Designing a minibinder for a ribonuclease HI family protein

The target is a ribonuclease HI family protein from Undibacterium.

Target sequence: MKNKSALPDADWHAAFDGSCSPNPGRCRIAGVLRHLPTGESFQWARNAGEGDSSDAEYQALIALLREMERHYQAGQSVRIQGDSQVVIQDVLGTASRPAAVLAAYREEAQAILSRFPHWQLRWVPRHRNQEADQLLRQPA

Starting binder sequence: QLSPEERAIVERAVEEIERALPGAGKEQLRRRARIFFLNAPSPEYRVDRLERAVRLYREAGERERRQ

Here is the predicted structure of the unmutated complex.
């Protein structure tokens, strides 16, 4: 049975979010990484330079993946969520026409993901991504 | 934030990417080149990360033109 019971029981739950206000403009990124067996949690939010919404969301994903890399132990699984359909479809290879302007982001994210034996990346609507979204809205 | 030498490196990369992706806006490409350079995992990987991005954009542009 592939993955149907793994999502509630993944070793790590992760969420990312990024935004620019205005778009394009100043970007912020945020992430949450939680180890479910121990309850240990890592959270961050920071400015991410100037860009558009795709820059913010991809940077948020890559920052999360880098943080996962720092904590990974052999055999562990991770469930990742975000609210950018563009980024998630692009990195999963399910976009109908991959955008060339995203190629460098895509390759970097896919390279990091290839180091994890068990991962899932899912789109969720914004109202179900509140933990990461709330971190974005906190002042500096 | 960038030294003059670093700015030159980034601008050369932008020119290479623009040639590979002529339909993309130059300001968008400059922003992404700066992102890839400044947000490398550590300072010693900045040039390598940017050069890898340039190669990937070049390959993506070639793939687009063959379609």
């Amino acid at each position: 049975m592939k993955n149907k019971s793994a999502l509630p029981d993944a070793d790590w739950h992760a969420a990312f979010d990024g935004s620019c206000s205005p778009n394009p403009g100043r970007c912020r990124i945020a992430g949450v990484l939680r180890h479910l067996p121990t309850g240990e949690s890592f959270q961050w939010a920071r400015n991410a330079g100037e860009g558009d919404s795709s820059d913010a969301e991809y940077q948020a994903l890559i920052a999360l993946l880098r943080e996962m890399e720092r904590h990974y132990q052999a055999g562990q699984s991770v469930r990742i969520q975000g609210d950018s359909q563009v980024v998630i479809q692009d990195v999963l290879g399910t976009a109908s026409r991959p955008a060339a302007v995203l190629a460098a982001y895509r390759e970097e994210a896919q390279a990091i993901l290839s180091r994890f034996p068990h991962w899932q990346l899912r789109w969720v609507p914004r109202h179900r991504n509140q933990e990461a979204d709330q971190l974005l809205r906190q002042p500096a | 934030q960038l030294s003059p030498e670093e700015r030159a490196i980034v601008e050369r990369a932008v020119e290479e990417i623009e040639r590979a992706l002529p339909g993309a806006g130059k300001e968008q490409l400059r922003r992404r080149a700066r992102i890839f350079f400044l947000n490398a995992p550590s300072p010693e990987y900045r040039v390598d990360r940017l050069e890898r991005a340039v190669r990937l954009y070049r390959e993506a542009g070639e793939r687009e033109r063959r379609q």

All structures here are computed, and every verdict on binding is a prediction drawn from a modelled interface rather than a measurement.

1. What effect does L21V have on affinity? Predicted affinity decreases. The binder's Leu21 lies in a loop, against the target's Ala100 and Val101. Valine is shorter and may not reach this nonpolar patch, though the candidate cannot be placed reliably enough to tell. The starting design remains the incumbent.

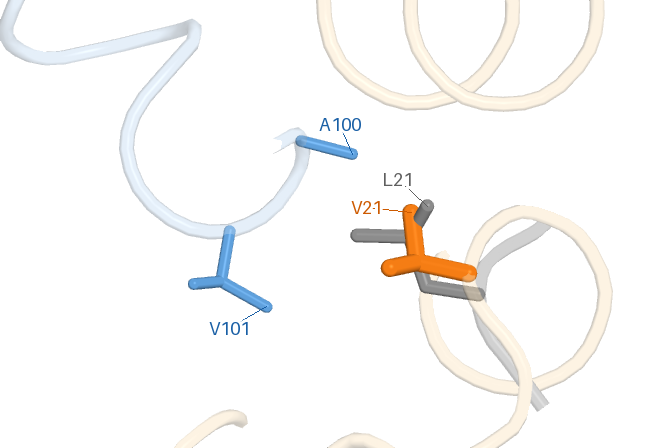
L21V near the target's Ala100 and Val101, with the old side chain gray, the new one orange and target residues blue. Here and below, any dashes link polar atoms that lie close in one sampled model; the description keeps to bonds found in a majority of the models.

2. Do I35A and F36K together push affinity up or down? Far down, by prediction. In the binder's helix 2, Ile35 rests against the target's Asp55, Gln59 and Tyr105, and Phe36 against Ala104 and Tyr105. The candidate's placement is uncertain. Losing hydrophobic cover around Tyr105 is a likely cause, but neither mutation can be blamed individually.

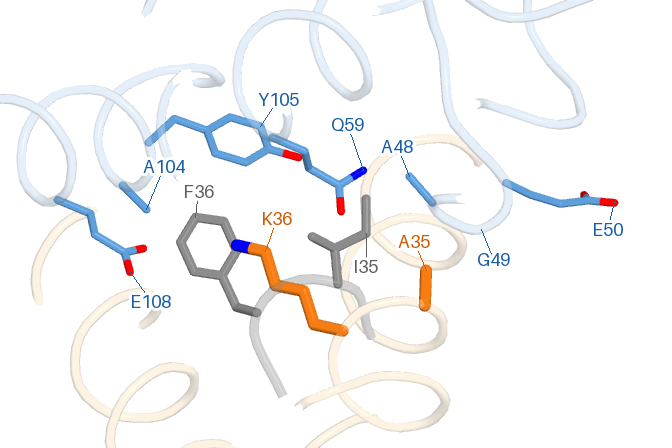
I35A and F36K laid onto the earlier pose, near the target's Gln59, Ala104 and Tyr105.

3. Does A24L do anything to binding? Yes, it is predicted to weaken it greatly. The binder's loop residue Ala24 only grazes the target's Val101. No dependable binding arrangement emerges with leucine, which may be too bulky here.

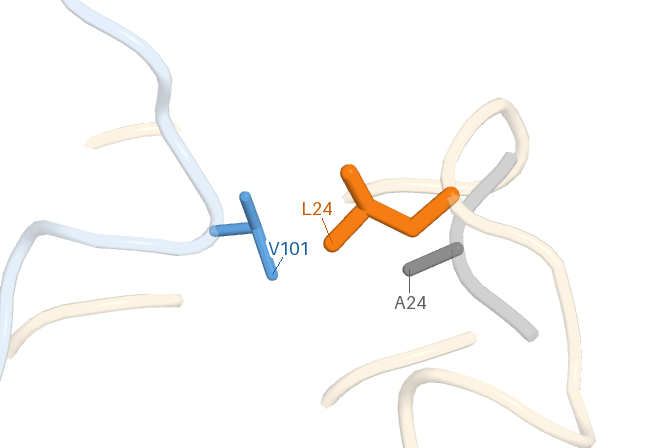
A24L beside the target's Val101.

4. How do A24V and E64K affect affinity? Computed affinity falls sharply, and the fit is again uncertain. The binder's Ala24 brushes the target's Val101, while Glu64, in helix 3, brushes Ala100. A second setback with a larger residue at 24 suggests limited room, but the charge reversal at 64 could also be responsible.

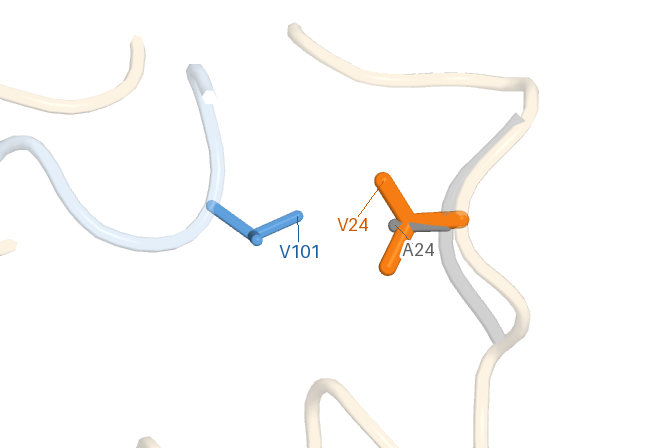
A24V beside the target's Val101.

5. Which way does R32E move affinity? Steeply down, the model predicts. Arg32, in the binder's helix 2, forms salt bridges with the target's Asp52 and Asp55, leans on Tyr105 and hydrogen-bonds to the Val101 backbone. Glutamate yields no trustworthy complex, probably because it brings negative charge to an already acidic site.

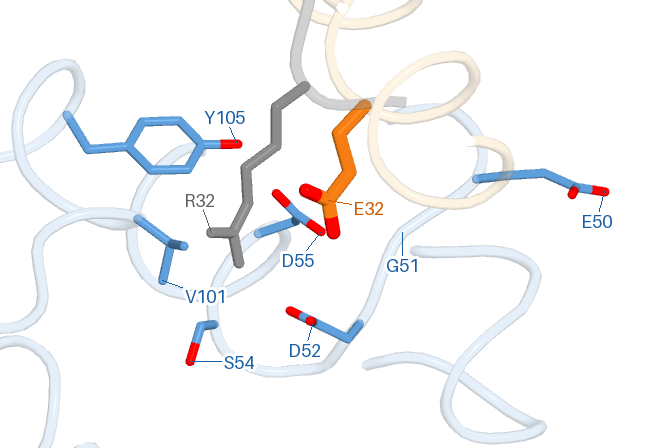
R32E laid onto the earlier pose, near the target's Asp52, Asp55, Val101 and Tyr105.

6. Does L56A change binding at all? Yes, it strengthens predicted binding greatly. In the binder's helix 3, alanine keeps leucine's contacts with the target's Ala104 and Glu107. The binder's Arg52 now nestles against Glu107 and its Glu64 against Ala100, while its Tyr57 loses touch with Ala100. The smaller side chain may let the helix settle more comfortably. This candidate becomes the incumbent.

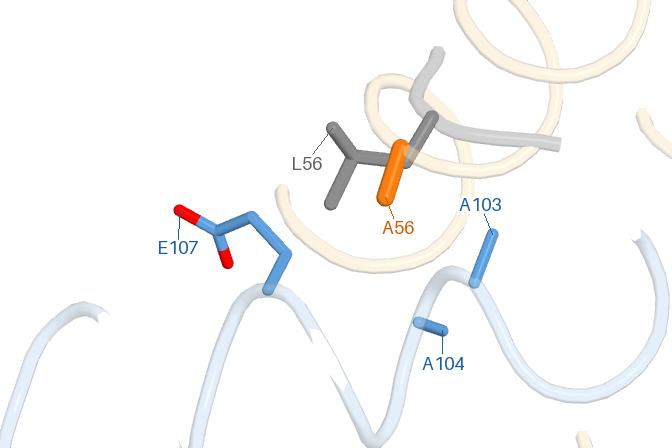
L56A facing the target's Ala103, Ala104 and Glu107.

7. What is the effect of L38E with N39F? Predicted affinity increases. In the binder's helix 2, Asn39 hydrogen-bonds to the target's Gln59 and Ala48 backbone, whereas Phe39 lies against Ala48 and Gly49. Such small strand residues plausibly leave room for a ring. The binder's Arg52 no longer nestles against Glu107. Residue 38 has no lasting target contact in either form, so Phe39 is the likelier contributor, although it is not tested alone. Both mutations enter the incumbent.

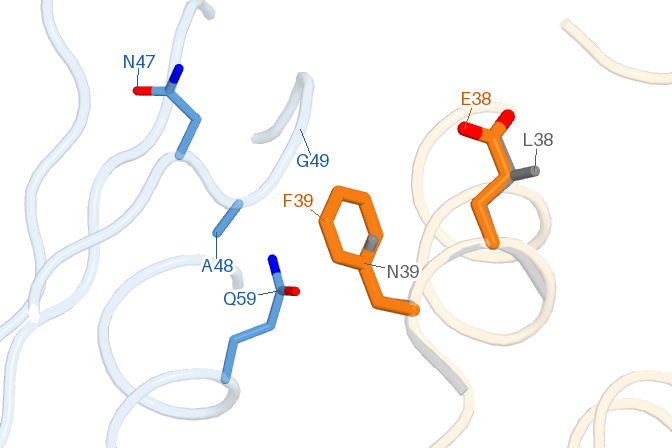
L38E and N39F, with the target's Asn47, Ala48, Gly49 and Gln59.

8. Do R32Y and F39Y send affinity up or down? Down by a wide margin in the prediction, with no reliable placement. Tyrosine at binder position 32 cannot form arginine's salt bridges with the target's Asp52 and Asp55. At 39, it adds a hydroxyl to the ring that lies on Ala48 and Gly49. The lost charge is a reasonable suspect, but either mutation could matter.

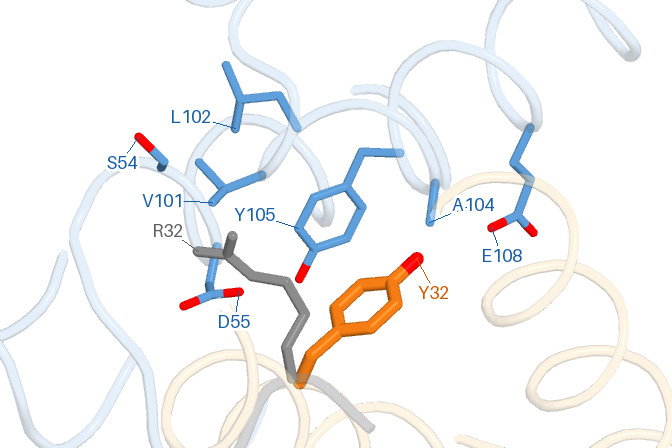
R32Y laid onto the earlier pose, near the target's Asp55, Val101 and Tyr105.

9. Does K26R make any difference to binding? Not really, it is predicted to be neutral. At this position in the binder's helix 2, both side chains are positive and neither holds a contact with the target. The incumbent keeps Lys26.

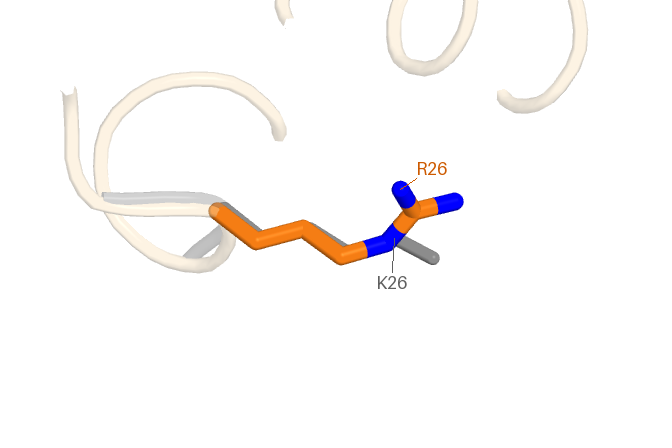
K26R, with no target residue close enough to be drawn.

10. How does affinity respond to R32H with R49Y? Modelled affinity decreases greatly. The binder's His32 hydrogen-bonds to the target's Asp55 and Val101 backbone but lacks arginine's salt bridges, and its neighbour Arg31 now pairs with Asp52 and Asp55. In helix 3, Tyr49 gives up a salt bridge with the target's Glu108 and gains a hydrogen bond to Arg66. The binder's Phe39 also slips off Gly49. The new contacts apparently do not compensate, though this candidate cannot separate the two mutations.

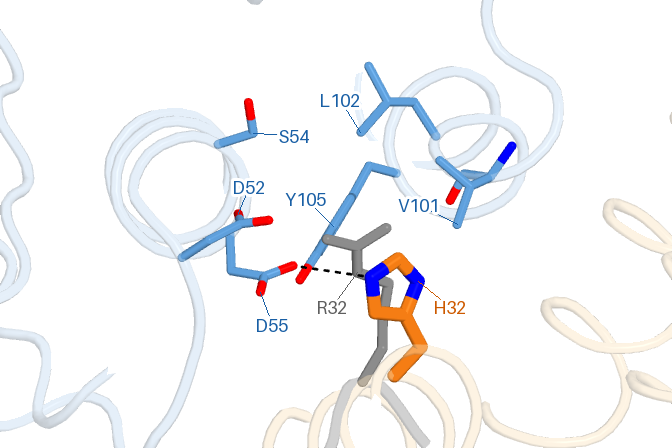
R32H among the target's Asp52, Asp55, Val101 and Tyr105.

11. Does R49Y alone push affinity up or down? Strongly down, according to the model. The binder's Arg49 pairs with the target's Glu108 despite the like charge of Arg66 nearby. Tyr49 hydrogen-bonds to both, while the binder's Phe39 shifts from Gly49 toward Gln59 and Arg66. The salt bridge seems worth more than relief from the repulsion. Since R49Y is so costly by itself, the previous candidate says little about His32.

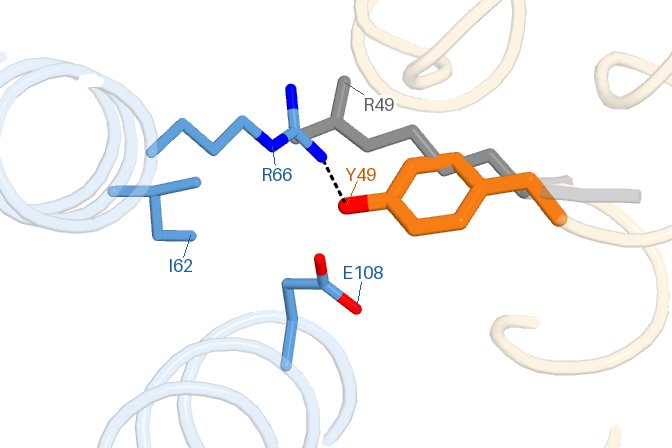
R49Y near the target's Ile62, Arg66 and Glu108.

12. Do P41L and R49I do anything to binding? Yes, predicted binding is much weaker, and the arrangement is uncertain. The binder's loop residue Pro41 rests on the target's Arg66, and leucine may loosen that loop. Ile49 cannot form the salt bridge to Glu108, a loss it shares with Tyr49, but the part each mutation plays is unknown.

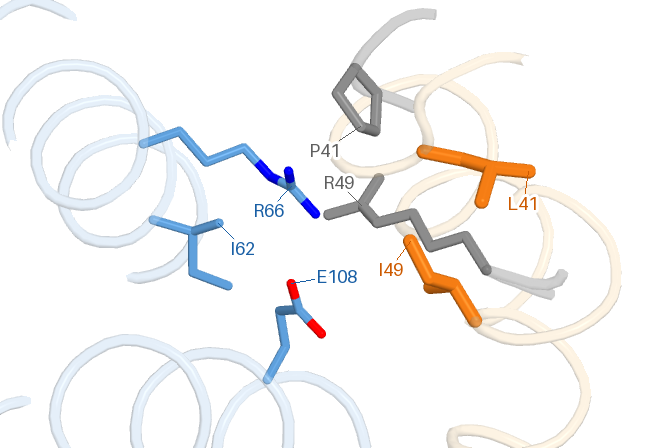
P41L and R49I near the target's Ile62, Arg66 and Glu108.

13. What does Q67R do to affinity? The prediction shows no discernible effect. The binder's final residue, Gln67, scarcely meets the target's Arg97. Arginine puts a like charge nearby, which a mobile chain end can probably accommodate. The mutation is not carried forward.

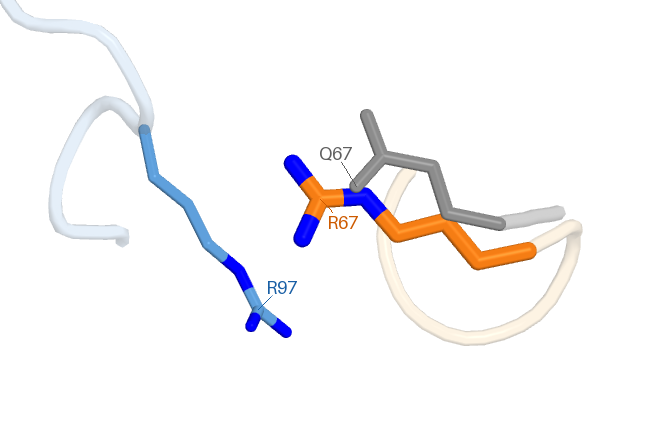
Q67R near the target's Arg97.

14. Does A60R raise or lower affinity? It lowers predicted affinity considerably. Ala60, in the binder's helix 3, sits against the target's Ala100. Arginine may be too large for so close an approach, although the modelled complex is too uncertain to confirm crowding.

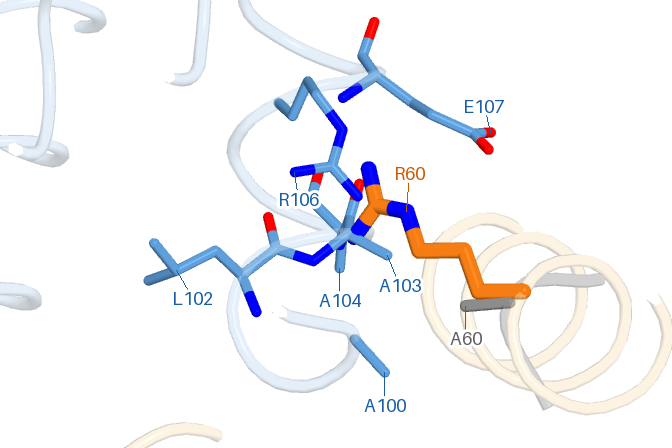
A60R laid onto the earlier pose, near the target's Ala100, Ala103, Arg106 and Glu107.

15. Does R32K alter binding at all? Yes, it is predicted to strengthen it. The binder's Lys32 keeps the salt bridge with the target's Asp55 and lies against Val101. It gives up arginine's links to Asp52, Tyr105 and the Val101 backbone, so the contacts do not readily explain the gain. Unlike the other replacements here, lysine retains a full positive charge, perhaps in a better-fitting shape. This candidate becomes the incumbent.

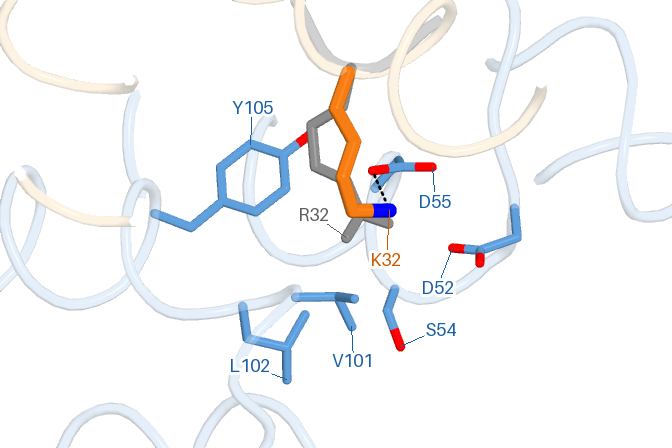
R32K among the target's Asp52, Asp55, Val101 and Tyr105.

16. What effect does E64F have on affinity? Expected affinity drops steeply, and the binder finds no convincing placement. Its Glu64 only skims the target's Ala100, so the contacts give no clear cause. Both this mutation and the earlier E64K remove a negative charge, which may matter.

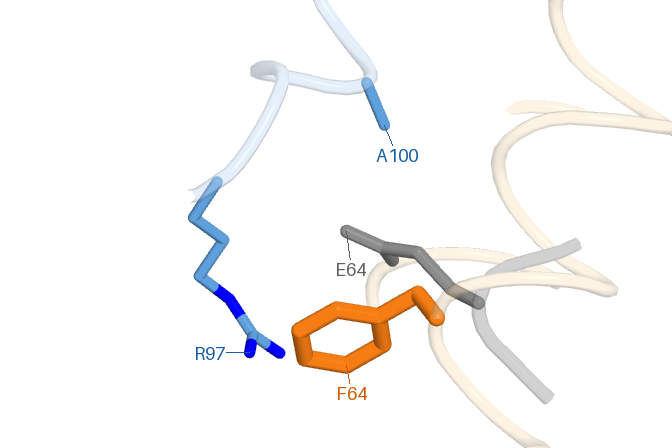
E64F near the target's Arg97 and Ala100.

The best design overall is candidate 15, which carries R32K, L38E, N39F and L56A. Its interface is modelled with confidence, and it is predicted to bind far better than the starting design.

Final binder sequence: QLSPEERAIVERAVEEIERALPGAGKEQLRRKARIFFEFAPSPEYRVDRLERAVRAYREAGERERRQ

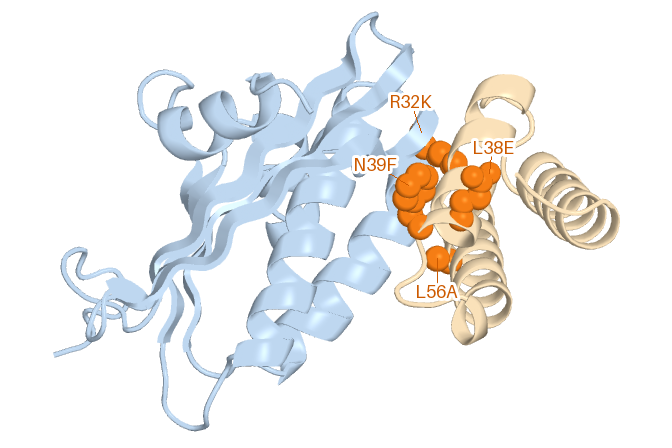
The final complex, with the target pale blue, the binder pale orange and side chains that differ from the start as orange spheres.

For this target, the predictions favor hydrophobic cover over Ala100, Val101, Ala104 and Tyr105, supplied by the binder's Leu21, Ile35, Phe36 and Tyr57. They favor positive side chains at binder position 32, facing Asp55, where lysine does better than arginine, and at 49, facing Glu108. Alanine suits binder positions 56 and 60, close against the target's helix, and also 24. Phenylalanine at 39 appears to suit the target's Ala48 and Gly49, though it is only tested alongside L38E.

The predictions argue against shortening the binder's Leu21, stripping hydrophobic bulk from 35 and 36 together, putting an acid at 32, replacing Arg49 with an uncharged residue, or enlarging 24 or 60. Even the lightly touching Glu64 seems best left in place.